Student: One target residue catches my eye: a glutamate on a strand, with a tryptophan, a phenylalanine and a methionine in the same site. The target is a DUF2690 domain-containing protein from Streptomyces, possibly just one domain of it, and the binder is a nanobody.

Target: MLKDVPSCGDYPEIGGTLAGAENNTSCGDGTEPNSTGAWTAKSTTVFGRTVELRYNSTTQCAWGRIVGGAPGDEIWVDRSADGGETWSPMLGFTTITSGNDAYTTQWNDAGLVMRACGTNGPGGAIECTGWF

Starting nanobody: QVQLVESGGGLVRTGGSLRLSCAASGSIDKFLLFKWYRQAPGLQREWIATILTKDRIHYASSVEGRFTGSRENEETVYLYLNNLEPEDTAVYYCEVLDIIKLKSYWGQGTQVTVSS

Modelled complex:
């Protein structure tokens, strides 16, 4: 199954590239975001936190960002090859350990769709943006 | 439809240790993310640790070096509380996040009391 979540002892830091679906060599999965010229493609809120899917049109990389949070809040991205019916979950998972924001590593979105998800632990909520 | 069972709280003297446990059951998906919080009287609930896998555990700076999380399996985690001080007295809560269903669940909490 393409969409299986990793085992509890095998959580991936790096998602795969689908063969034949992408020709974008300027975006390396699991790398530091190139924010030059990036923009917020999708956003949502979770108990006052802003959760964003950031996108760079030049590289076709996407990543997640959470702002207005607190220690213990999380941010990650999901990636789908079938319009969101199945997906690779929890790419670039990052916890705010200090301060009030965090961002994920970047992931190739060329020919795919992605969303960003964030949490508010004290509020017991998870919210994800739409797919982009 | 997920139930959490927390245990291991109790009364312990300063310098002592406890092991808290949190077990999820019911209609659970394979992929669960566990978090520990505590709440002392009159204070806001404080995040302590997030247990993603047996090898990926994030801690709040307030408990660094004294508390250790571990993951037994997909449904069970522990929190080892070492070198306890009276300031660690609180109700300790487990939260589990179902990443597939995008839902969270809370346990009832377990009381930890540290005496001098």
């Amino acid at each position: 199954m393409l969409k299986d979540v990793p085992s509890c002892g095998d959580y991936p830091e790096i998602g795969g590239t689908l063969a034949g679906a992408e020709n974008n060599t300027s975006c390396g999965d699991g790398t530091e975001p190139n924010s030059t010229g990036a923009w917020t493609a999708k956003s949502t809120t979770v108990f006052g936190r802003t959760v964003e899917l950031r996108y760079n049109s030049t590289t076709q990389c996407a990543w997640g960002r959470i702002v207005g949070g607190a220690p213990g809040d999380e941010i990650w991205v999901d990636r789908s090859a079938d319009g969101g019916e199945t997906w690779s979950p929890m790419l670039g998972f990052t916890t705010i350990t200090s301060g009030n924001d965090a961002y994920t590593t970047q992931w190739n979105d060329a020919g795919l769709v992605m969303r960003a998800c964030g949490t508010n632990g004290p509020g017991g909520a998870i919210e994800c943006t739409g797919w982009f | 439809q997920v139930q959490l069972v927390e245990s291991g709280g109790g009364l312990v003297r300063t310098g002592g240790s406890l092991r808290l446990s949190c077990a999820a059951s019911g209609s659970i998906d394979k992929f669960l993310l566990f978090k520990w919080y505590r709440q002392a009287p009159g204070l806001q609930r404080e995040w302590i640790a997030t247990i993603l896998t047996k090898d990926r555990i994030h801690y709040a700076s307030s408990v660094e070096g004294r508390f250790t999380g571990s993951r037994e399996n997909e449904e069970t985690v522990y929190l080892y509380l070492n070198n306890l001080e009276p300031e660690d007295t609180a109700v300790y809560y487990c939260e589990v996040l179902d990443i597939i269903k995008l839902k969270s669940y809370w346990g009832q909490g377990t009381q930890v009391t540290v005496s001098s």

What meets that glutamate?

Tutor: That is the target's E74. Numbering sequentially along each chain, rather than by an antibody scheme, the binder's K35 forms a salt bridge with it and the binder's T50 a hydrogen bond. Every structure and outcome here is computed, so the rankings reflect predicted interfaces and no measured affinity. Each variant is compared with the template, the best design so far.

Student: In CDR3, the binder's L102 rests against the target's I126 and C128. What does L102V do?

Tutor: It is predicted to bind far worse, and the template stays. The variant has no reliable placement on the target, so there are no new contacts to read. Valine is shorter and branches nearer the backbone, so it may fail to reach that hydrophobic patch.

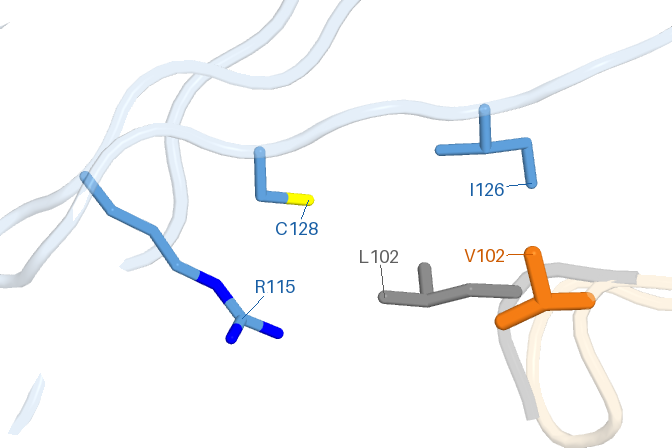
L102V beside the target's R115, I126 and C128, with the old side chain gray, the new one orange and target residues blue. Each close-up shows one of several predicted models, with close polar atoms joined by dashes; the text goes by what most predictions agree on, which may be fewer bonds.

Student: F31 in the binder's CDR1 lies against the target's Y11. How does F31S fare?

Tutor: It ranks worse and is dropped. Serine only grazes Y11, probably because a small polar group cannot replace the broad contact between two aromatic rings.

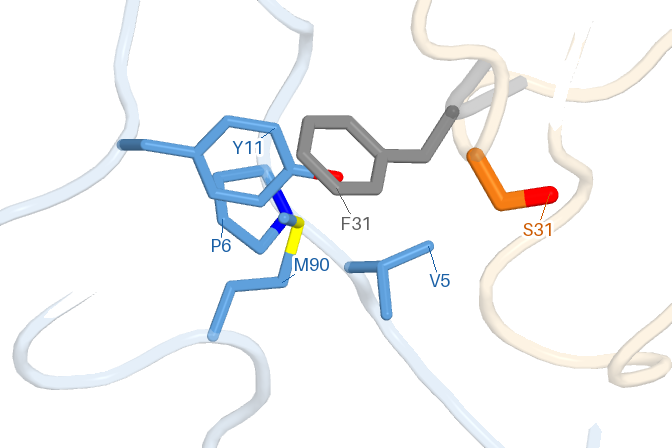
F31S with the target's V5, P6, Y11 and M90.

Student: Nearby, the binder's L33 touches the target's F93. What about L33V?

Tutor: The modelled interface improves, and this becomes the template. V33 keeps the target's F93 and adds M90. A compact branched side chain may fit more comfortably against the two.

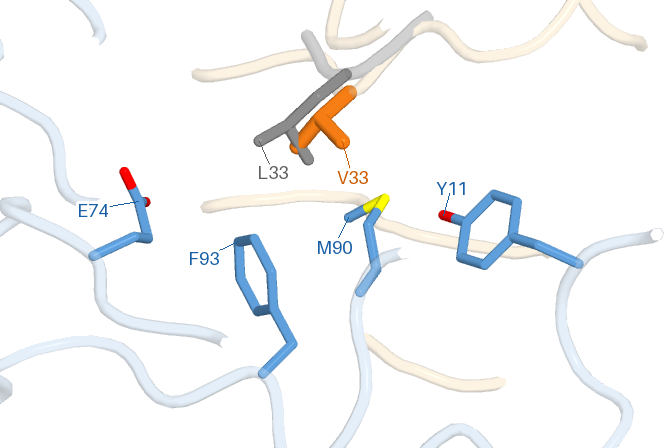
L33V with the target's Y11, E74, M90 and F93.

Student: T50A+I100V changes the CDR2 threonine that hydrogen-bonds to the target's E74, and a CDR3 isoleucine with no consistent target contact. What happens?

Tutor: The pair ranks far worse and is discarded. Its position on the target becomes uncertain. Alanine has no hydroxyl to offer E74, which is a plausible cause, though this variant alone cannot separate the edits.

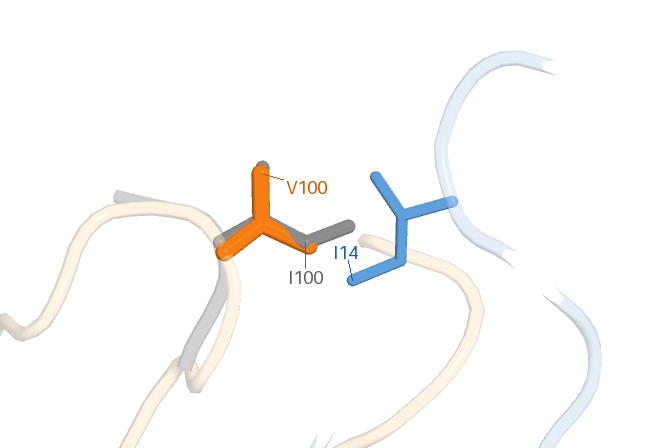
I100V near the target's I14, with the variant laid onto the earlier design's pose.

Student: Consider K35Y+E95Y. Besides its salt bridge to the target's E74, the binder's K35 hydrogen-bonds to the target's G72 backbone. The binder's E95, in CDR3, just brushes the target's G121 and G124.

Tutor: The modelled interface deteriorates sharply, so neither edit is kept. No dependable binding arrangement emerges. Losing the positive charge may leave E74 poorly compensated, and two new rings could also crowd the interface.

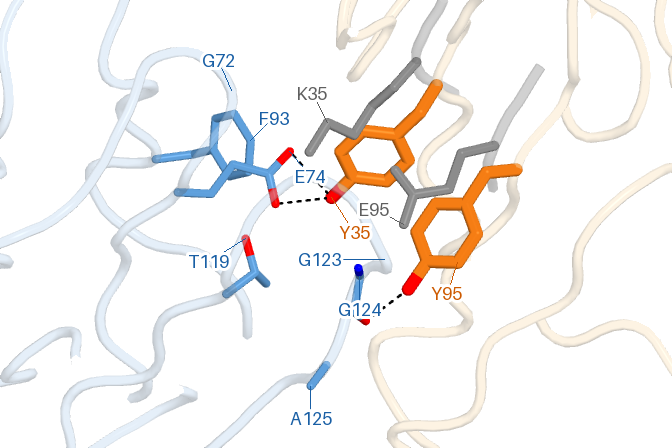
K35Y+E95Y with target residues including G72, E74, F93 and G124.

Student: And L52W+S104T? The binder's L52, in CDR2, sits against the target's F93, while S104, in CDR3, touches the target's G124 and hydrogen-bonds to its backbone.

Tutor: This variant is predicted to bind much worse, leaving the template unchanged. Its docking is too uncertain to describe. Tryptophan may be too bulky beside F93, or threonine's extra methyl may hinder the close approach to G124.

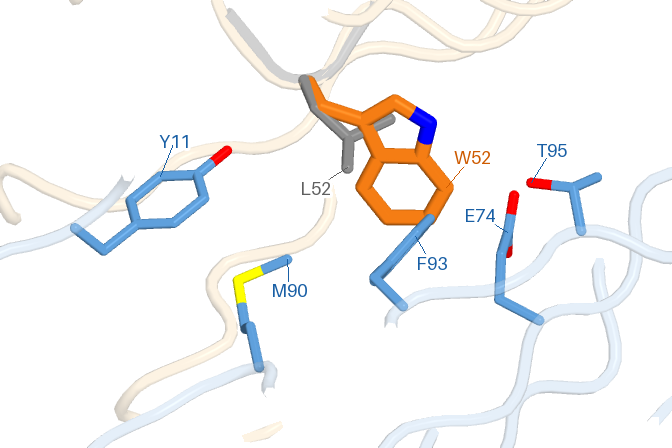
L52W with the target's Y11, E74, M90, F93 and T95, the variant laid onto the earlier design's pose.

Student: L52I+D98R changes that same leucine on the target's F93, along with a CDR3 aspartate that scarcely meets the target's I126. How does it rank?

Tutor: Far worse, with no trustworthy placement, and it is set aside. Isoleucine keeps leucine's size and hydrophobicity, whereas arginine reverses a charge and adds length. D98R is the more drastic edit and might disturb the loop, but that is an inference.

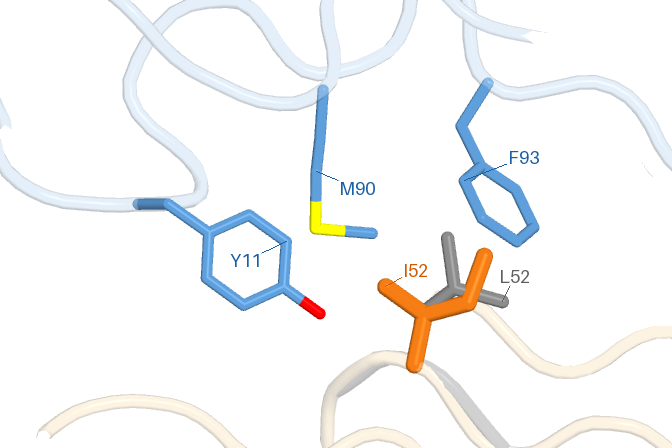
L52I with the target's Y11, M90 and F93, the variant laid onto the earlier design's pose.

Student: What about K35L+Y59N? The binder's K35 pairs with the target's E74 and G72, and Y59, in CDR2, lightly touches the target's T97.

Tutor: Predicted binding is far worse, and the template stands. The prediction settles on no convincing complex. Leucine can supply neither the salt bridge nor the hydrogen bond. Both K35 replacements now point to a need for those polar interactions, although each comes with a second edit.

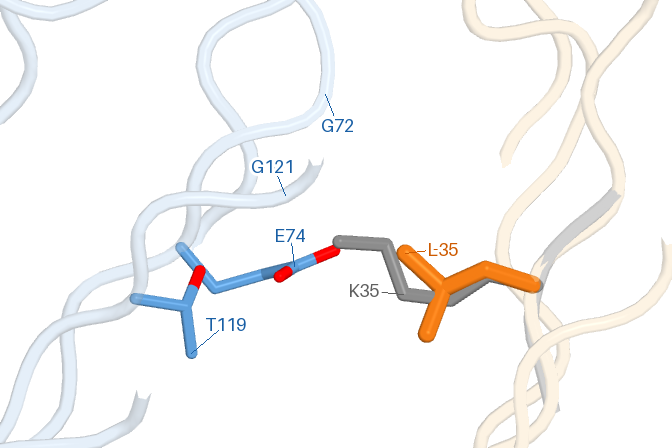
K35L with the target's G72, E74, T119 and G121, the variant laid onto the earlier design's pose.

Student: The binder's L97, in CDR3, leans on the target's I126. What comes of L97P?

Tutor: It ranks far worse and is not carried forward. The nanobody loses any well-defined position. Proline shortens the hydrophobic reach, removes a backbone NH and constrains the chain, so it could spoil both the I126 contact and the shape of CDR3.

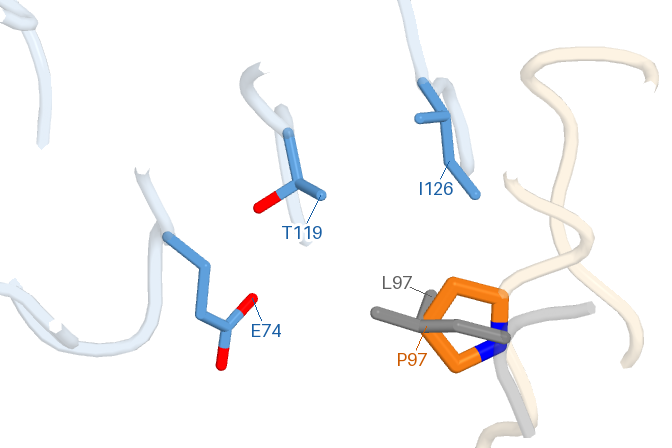
L97P with the target's E74, T119 and I126, the variant laid onto the earlier design's pose.

Student: Take H58N+I99V. In CDR2, H58 touches and hydrogen-bonds to the target's T95. In CDR3, I99 contacts the target's W76, P89 and M90.

Tutor: This one is predicted to bind better, and both edits join L33V in the template. N58 retains the interactions with the target's T95 and also reaches its T97. V99 keeps W76 and M90 while giving up P89. A small amide may suit the two threonines, and valine seems sufficient for the hydrophobic patch, but neither edit can claim the gain alone.

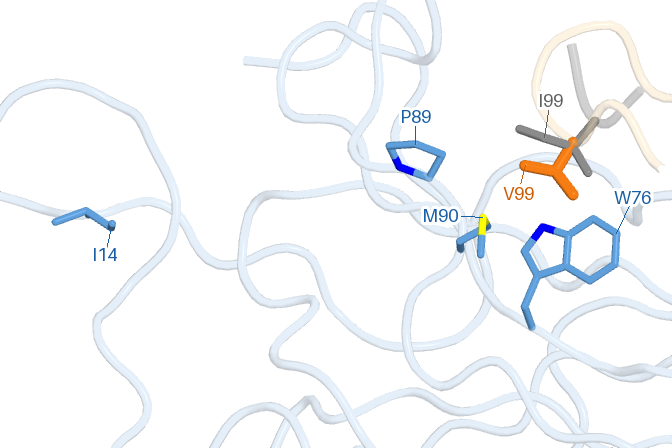
I99V with the target's I14, W76, P89 and M90.

Student: How about V33A+R56K? The binder's V33 touches the target's M90 and F93, and R56, in CDR2, hydrogen-bonds to the backbone of that F93.

Tutor: The ranking is about the same, so the template remains. A33 touches F93 but not M90, and K56 makes no lasting target contact. The contacts do not explain why these losses cost so little; perhaps neither interaction is essential here.

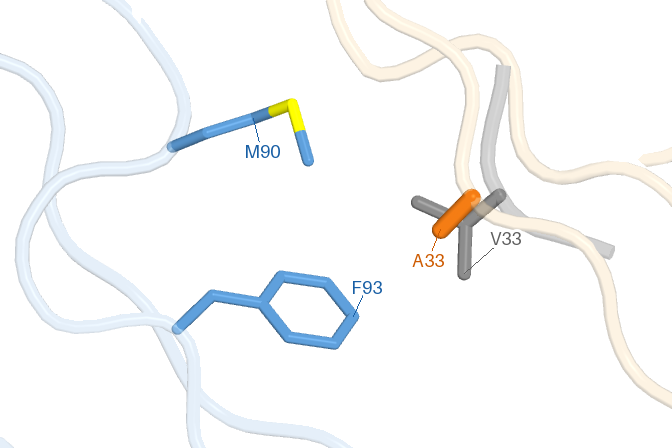
V33A with the target's M90 and F93.

Student: D55, in the binder's CDR2, has no regular contact with the target. What does D55E do?

Tutor: The modelled interface is essentially unchanged, and the edit is not adopted. Glutamate finds no steady partner either. Keeping the charge and adding one methylene probably matters little at an unengaged position.

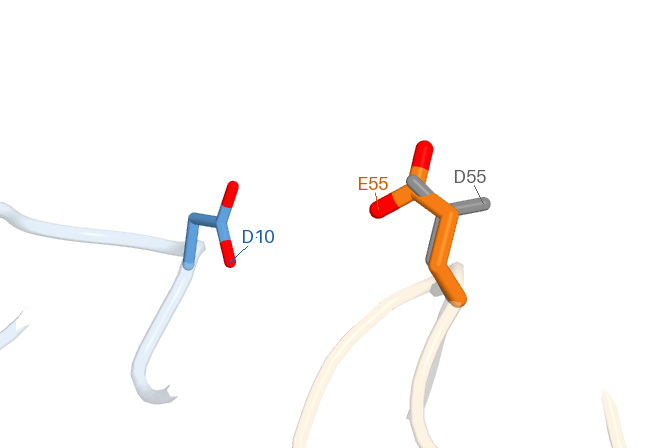
D55E near the target's D10, with the old binder laid onto the new pose.

Student: In the current template, the binder's I100 touches the target's P89. What happens with I100R?

Tutor: It ranks far worse, so isoleucine stays. R100 still touches P89, but the nanobody shifts. The binder's K35 loses its hydrogen bond to the target's G72, and in the framework, Y37 loses the target's G121 and W47 the target's T97. The binder's W106 gains a contact with the target's G123. Accommodating a long, charged side chain may pull the binder away from several other contacts.

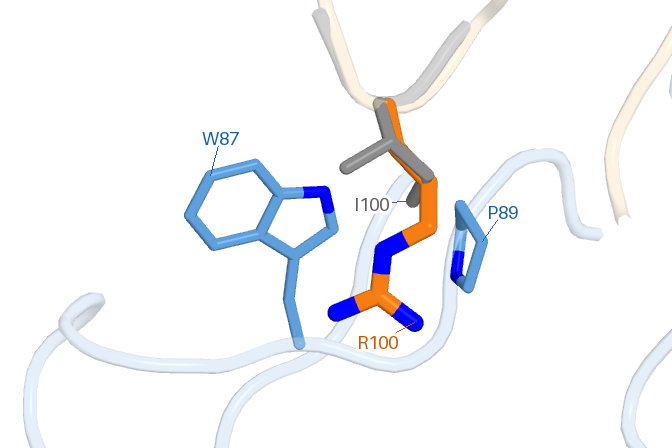
I100R with the target's W87 and P89, the old binder laid onto the new pose.

Student: And I100L+L102P, where the old binder residues touch the target's P89 and its I126 and C128, respectively?

Tutor: The modelled interface deteriorates greatly, and both edits are discarded. Neither new residue holds a target contact. The binder shifts, with N58 no longer packing against the target's T95, nor S104 against its G124. Proline may distort CDR3 and remove needed reach, consistent with L102V, though I100L could contribute.

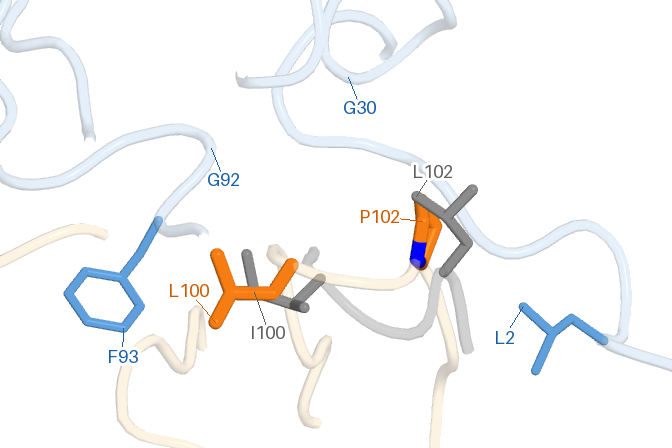
I100L+L102P with the target's L2, G30, G92 and F93, the old binder laid onto the new pose.

Student: What about L52I+I100V? The binder's L52 is still against the target's F93, and I100 against its P89.

Tutor: The pair ranks better and becomes the template. I52 keeps F93, V100 only skims the target's W87 and P89, and the binder's F31 gains the target's P12. Subtle repacking may be responsible, but the contacts do not single out either edit. Both appear earlier in poorly ranked pairs, which casts suspicion on their partners there, D98R and T50A, although the template has changed since.

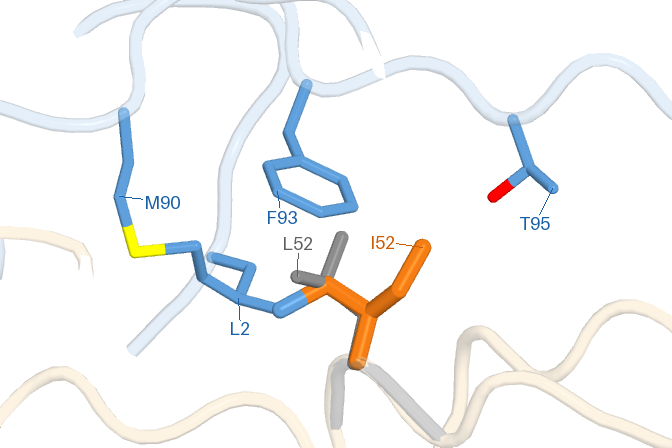
L52I with the target's L2, M90, F93 and T95, the old binder laid onto the new pose.

Student: Which design is best overall?

Tutor: That one, carrying L33V+L52I+H58N+I99V+I100V. It ranks far better than the start, and its interface is predicted with confidence.

Final nanobody: QVQLVESGGGLVRTGGSLRLSCAASGSIDKFLVFKWYRQAPGLQREWIATIITKDRINYASSVEGRFTGSRENEETVYLYLNNLEPEDTAVYYCEVLDVVKLKSYWGQGTQVTVSS

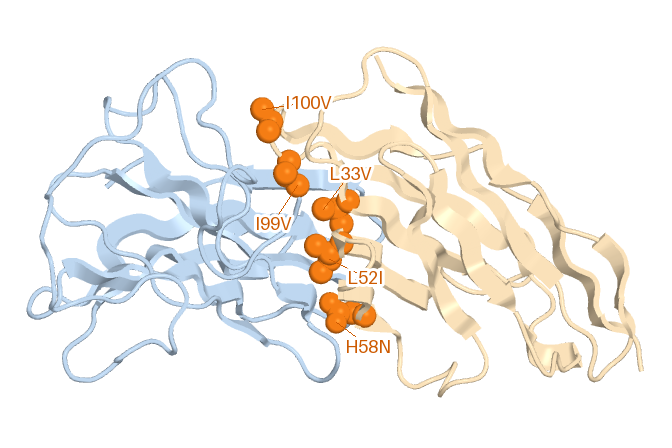
The whole final complex, with the target pale blue, the binder pale orange and side chains that differ from the start as orange spheres.

Student: So what does this target want from a binder?

Tutor: The predictions favor a polar center surrounded by well-fitted hydrophobic groups. At the center, the binder's K35 offers a positive charge to the target's E74 and a hydrogen bond to G72, while T50 offers E74 a hydroxyl.

Around it, they favor an aromatic ring at binder position 31, which in the final design contacts the target's Y11, P12, I14, P89 and M90. Compact branched side chains at binder positions 33, 52 and 99 cover the target's F93, M90 and W76. Leucines at binder positions 97 and 102 cover its I126, with L102 also reaching C128.

Small polar binder residues complete the fit, N58 at the target's T95 and T97, and S104 at its G124 backbone. The framework takes part too, with W47 on the target's P71, G72, T95 and T97, Y37 on its G121 and W106 on its P122, though no variant tests those positions.

The predictions disfavor serine at binder position 31, valine at 102, proline at 97 and arginine at 100. On the less direct evidence of paired edits, they also warn against removing the binder's partners for E74, or introducing tryptophan at 52, threonine at 104, arginine at 98 or proline at 102.